Interviewer: The target is a Rieske domain-containing protein from unclassified Gammaproteobacteria, possibly just one domain of it: MLNKDTTNGFIHLCSIEEISDPGSKEFSWEGMSWPMSFFVVRSGYSVYGYLNSCPHAGHPLNLQKDDFLTNDYSLIQCQSHGARFKISNGLCVFGPCVGAVLQSIPLGEVNGKISVEISDLKKAFNALI

The starting design is an 86-residue minibinder: QKKRKKVNIMGYDFYIEKLDDNTARLSAEEENLDKDKPDLMVRLLDDGDAFVSFNLNDKYSDKLSDEELKELKDRMVEAIIEFLKQ

Where do they meet?

Designer: Mainly along the target's strands and nearby loops. Binder V52 pairs its backbone with target E109, while binder L45, D49 and F51 cover a patch around target F10 and V110. Binder R43 and K73 form salt bridges with target E117 and E109 respectively, and binder F54, K70 and K73 lean on target Y45. All structures and outcomes here are computed, with no affinity measured.

Interviewer: Each step edits the parent, the best design so far. What comes of R to T at position 43 with D to E at 66?

Designer: The pair ranks far worse, with no reliable pose. Threonine gives up the strand arginine's salt bridge to target E117, and glutamate keeps a negative charge on the helix near target D21. Either could contribute.

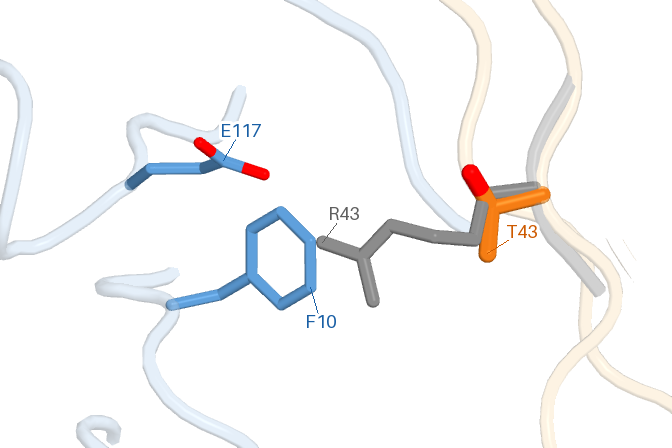
R to T at position 43 near target F10 and E117, with the old side chain gray, the new orange and target residues blue. The close-ups each come from a single predicted structure, whose polar contacts are dashed; some don't hold up in repeat predictions, and the text doesn't count them.

Interviewer: And V to I at position 52?

Designer: It ranks about level, so the parent stays. The hydrogen bond to target E109 comes from the backbone, and both branched side chains preserve it.

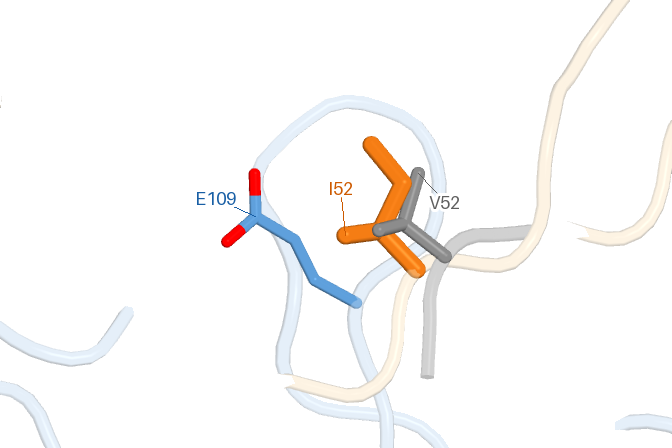
V to I at position 52, with target E109.

Interviewer: What about R to F at position 43 with A to R at 50?

Designer: Predicted affinity decreases sharply, and the placement becomes uncertain. Phenylalanine cannot form a salt bridge with target E117, while a long arginine replaces a strand alanine that only grazed the target. Their effects cannot be separated.

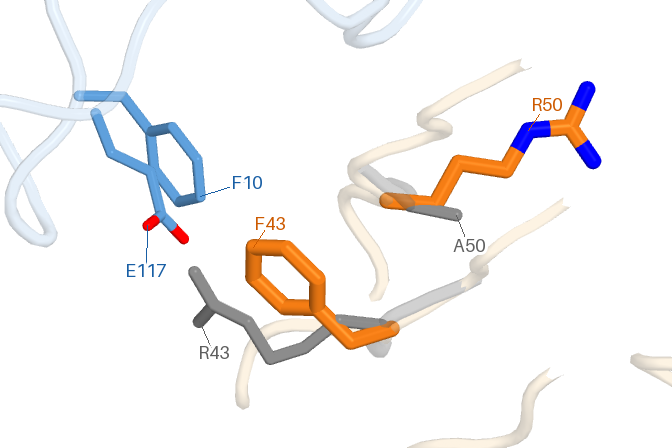
R to F at position 43 and A to R at 50, with target F10 and E117.

Interviewer: D to Y at position 49?

Designer: Computed binding goes far down. The strand aspartate rests against target V110, but with tyrosine no convincing complex emerges. The ring may be too bulky there.

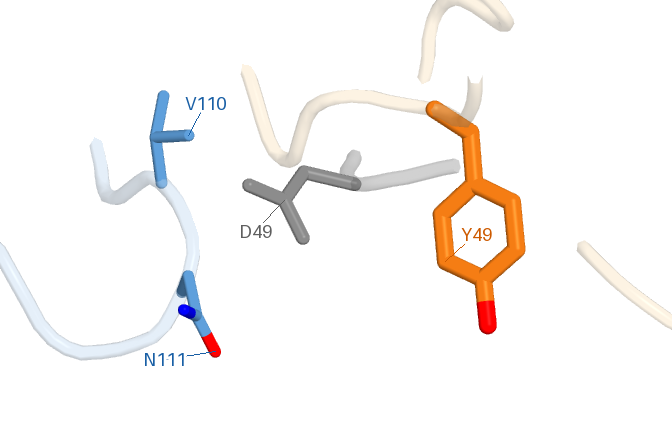
D to Y at position 49, with target V110 and N111.

Interviewer: How does L to E at position 45 fare?

Designer: It is far inferior by the score and has no dependable pose. The strand leucine covers target F10 and V110, a greasy surface that probably offers a carboxylate nothing in exchange for shedding water.

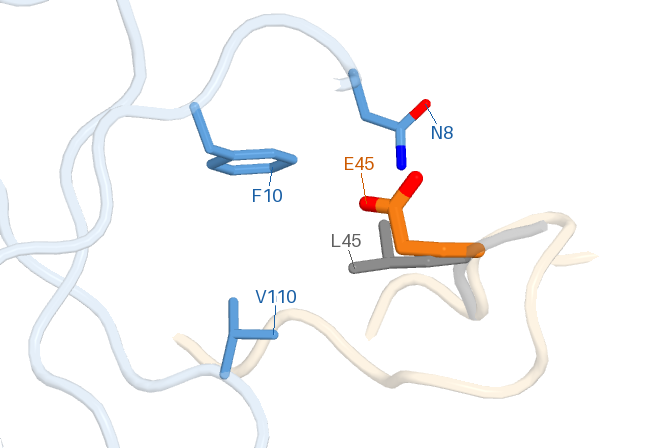
L to E at position 45, with target N8, F10 and V110.

Interviewer: And V to A at position 52?

Designer: That ranks worse, although the backbone bond to target E109 survives. Binder F54 and K73 stop packing against target Y45, and new contacts, including F54 with target E109, apparently don't compensate. Valine and isoleucine favor strands more than alanine does, so they may hold this segment better.

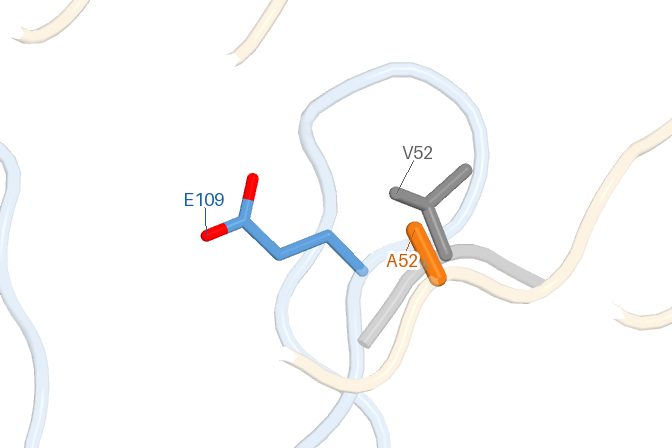
V to A at position 52, with target E109.

Interviewer: What happens with D to N at position 47 and S to K at 61?

Designer: Predicted affinity increases, and this becomes the parent. Neither old residue has a steady contact. Now N47, in a loop, brushes target N8, and K61, on a helix, brushes target S46 and Y48. Such light contacts explain little. A more positive binder might suit this site's acidic residues, but neither edit can be credited alone.

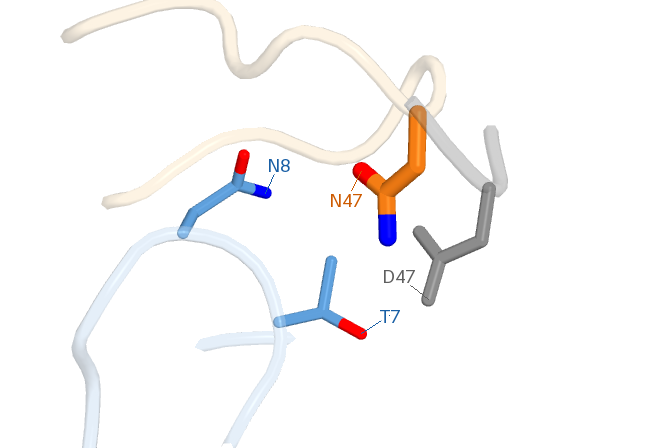
D to N at position 47, with target T7 and N8.

Interviewer: S to L at position 53?

Designer: This is expected to be a much weaker binder. The strand serine skims target L107 and G108, and leucine adds only a faint touch on target P106. The contacts don't explain the drop, though a small polar residue may sit more easily beside the target's backbone.

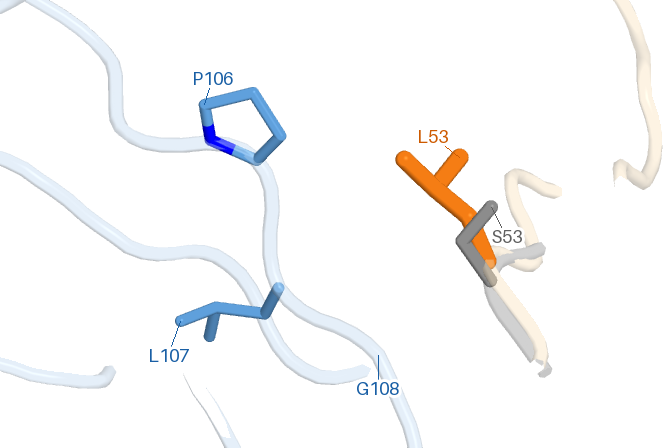
S to L at position 53, with target P106, L107 and G108.

Interviewer: What does F to R at position 51 do?

Designer: It ranks far worse, leaving no trustworthy pose. The phenylalanine lies on the pairing strand against target F10, G108 and V110. A flexible, charged chain probably cannot replace that broad nonpolar face.

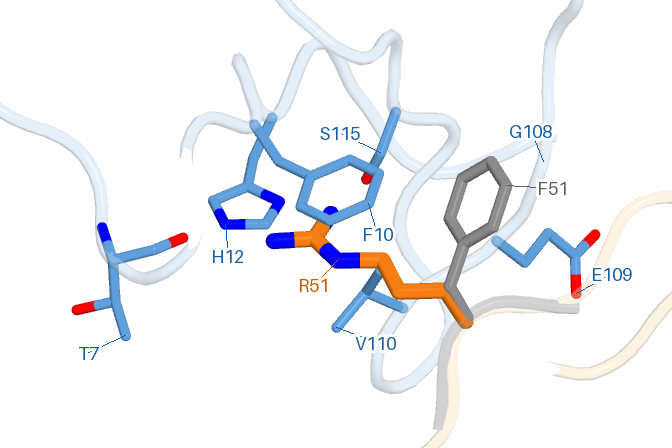
F to R at position 51, with target residues including F10, G108 and V110.

Interviewer: And D to E at position 34 with A to W at 50?

Designer: Computed binding goes down steeply. Position 34, on a helix, makes no lasting target contact either way, and W50 only grazes target E109 and V110, as alanine did. The contacts leave this unexplained, and either edit could be responsible.

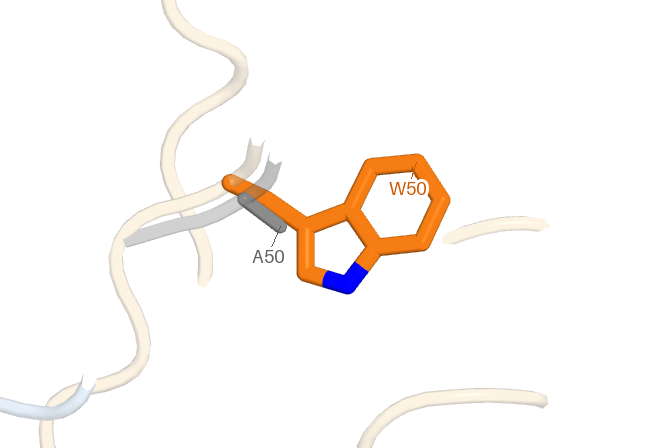
A to W at position 50, with no target residue close enough to draw.

Interviewer: F to V at position 51?

Designer: By the score it is far inferior, and its docking is uncertain. Valine is hydrophobic, but probably too small to span target F10, G108 and V110 as the ring does.

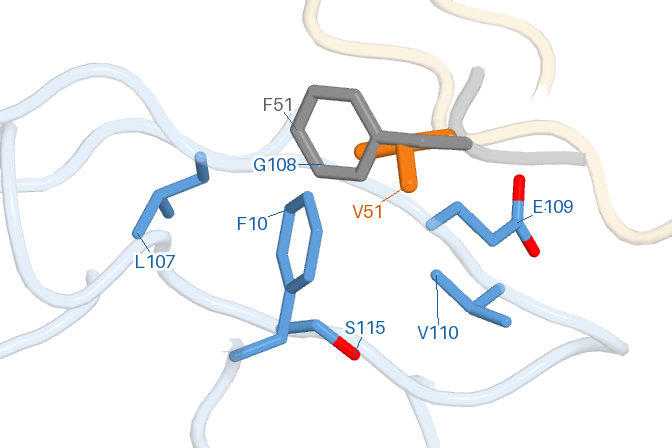
F to V at position 51, with target residues including F10, G108 and V110.

Interviewer: What about R to H at position 43?

Designer: Predicted affinity decreases greatly, with no settled pose. This edit isolates the arginine. Histidine is shorter and mostly neutral, which suggests that the salt bridge to target E117 needs both reach and charge.

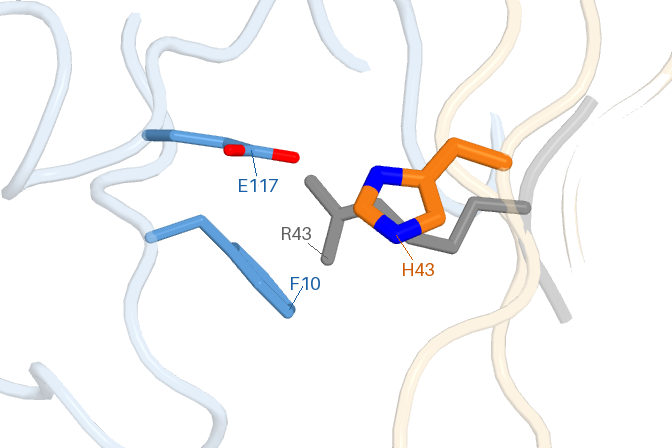
R to H at position 43, with target F10 and E117.

Interviewer: L to K at position 45 with K to I at 70?

Designer: Together they rank far worse, and no clear pose forms. Lysine brings a charge to target F10 and V110, while isoleucine replaces the long helix side chain lying against target Y45. The first echoes the earlier glutamate at 45, but the second may also matter.

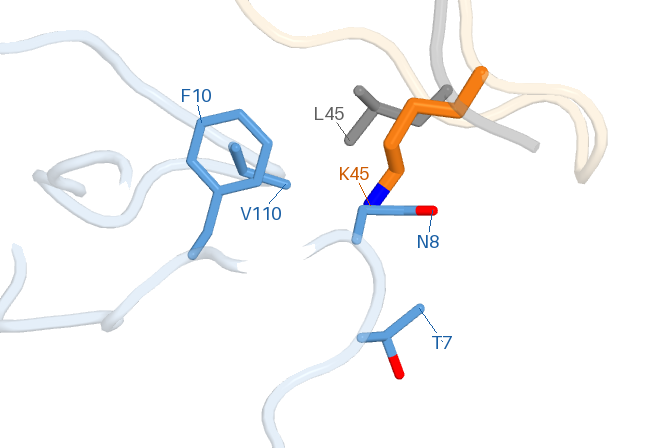
L to K at position 45, with target T7, N8, F10 and V110.

Interviewer: And F to H at position 51?

Designer: A much weaker binder is expected, with no credible placement. Histidine keeps a flat ring, but a smaller, polar one. Taken with arginine and valine, it suggests that the patch at target F10 and V110 needs both size and hydrophobicity.

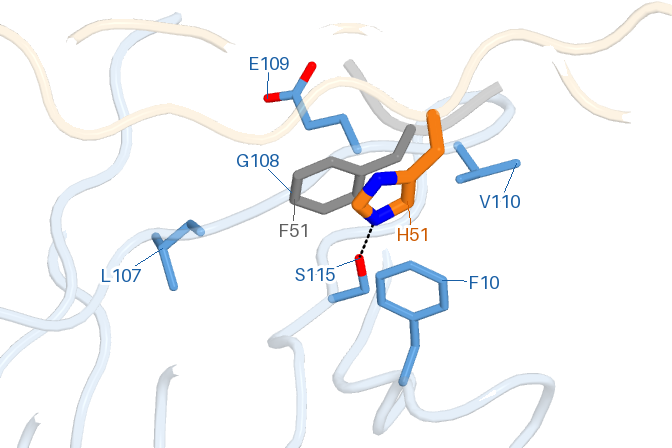
F to H at position 51, with target residues including F10, G108 and V110.

Interviewer: R to I at position 43 with F to L at 54?

Designer: Computed binding goes far down, and the pose is unresolved. Isoleucine cannot pair with target E117, and leucine removes the strand's ring from target Y45 and E109. Since replacing R43 alone was already costly, this says little about position 54.

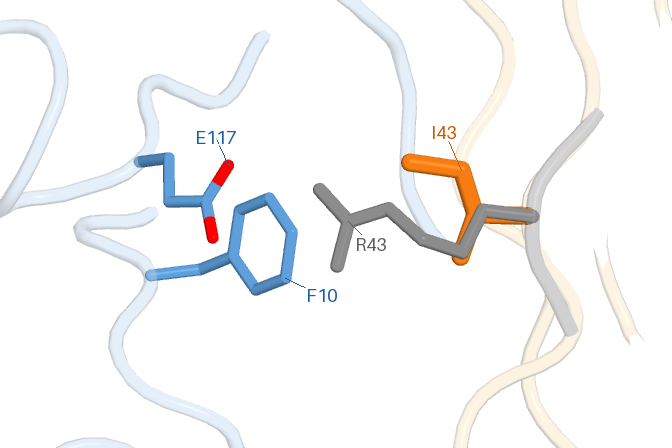
R to I at position 43, with target F10 and E117.

Interviewer: How about D to L at position 66?

Designer: It is superior by the score and becomes the parent. The helix aspartate sat near the like charge of target D21, whereas leucine nestles against target D21, G44 and Y45. Binder F54 also gains a backbone hydrogen bond to target S46. Relieved repulsion and added packing plausibly both help.

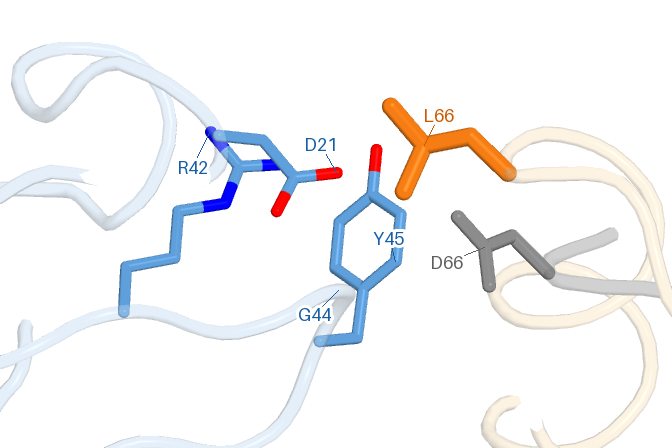
D to L at position 66, with target D21, R42, G44 and Y45.

Interviewer: And L to Q at position 69?

Designer: That ranks better and is carried forward. On the same helix, leucine hardly reached target Y45, but glutamine's amide hydrogen-bonds to its backbone. Binder S53 also gains a hydrogen bond to the backbone of target L107, binder K61 gains one to target S43, and binder N55 settles against target Y48. The improvement may be spread across these contacts.

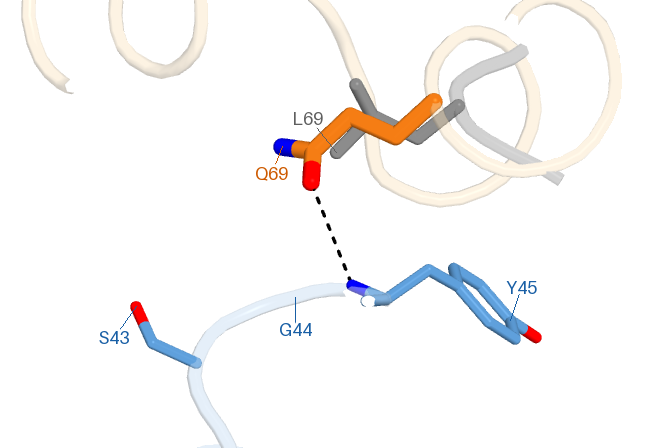
L to Q at position 69, with target S43, G44 and Y45.

Interviewer: L to K at position 56?

Designer: Predicted affinity decreases, so the parent stays. The loop's backbone hydrogen bond to target S46 disappears, and lysine merely brushes target Y48. Binder F54 trades target Y45 and S46 for V47 and L107, and binder S53 loses its hydrogen bond. Leucine may help keep this stretch in position.

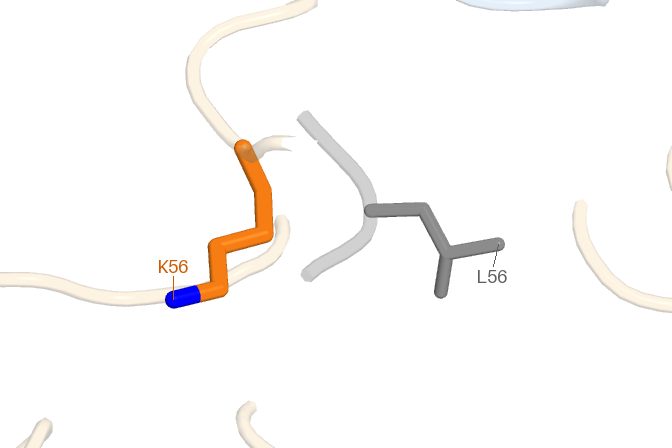
L to K at position 56, with no target residue close enough to draw.

Interviewer: Which design is best overall?

Designer: The one with D to N at position 47, S to K at 61, D to L at 66 and L to Q at 69. It ranks far better than the start, with a confidently predicted interface: QKKRKKVNIMGYDFYIEKLDDNTARLSAEEENLDKDKPDLMVRLLDNGDAFVSFNLNDKYKDKLSLEEQKELKDRMVEAIIEFLKQ

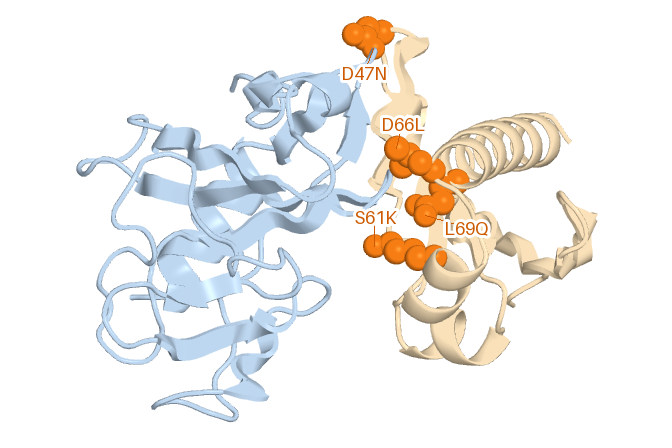
The final complex, with the target pale blue, the binder pale orange and side chains that differ from the start as orange spheres.

Interviewer: What does this target want from a binder?

Designer: The predictions favor a strand paired with target E109, with valine or isoleucine at binder position 52 and a small serine at 53. Target F10 and V110 call for hydrophobic cover from binder L45 and the large ring of F51, and target E117 for the long, positive R43.

Around target Y45, they favor leucine at binder position 66 and a hydrogen-bonding glutamine at 69, with leucine kept at 56. Binder F54, K61, K70 and K73 also make contacts, though no edit tests them alone.

They disfavor charge on the hydrophobic patch, a smaller or polar residue at 51, tyrosine at 49, leucine at 53, and an acidic side chain facing target D21.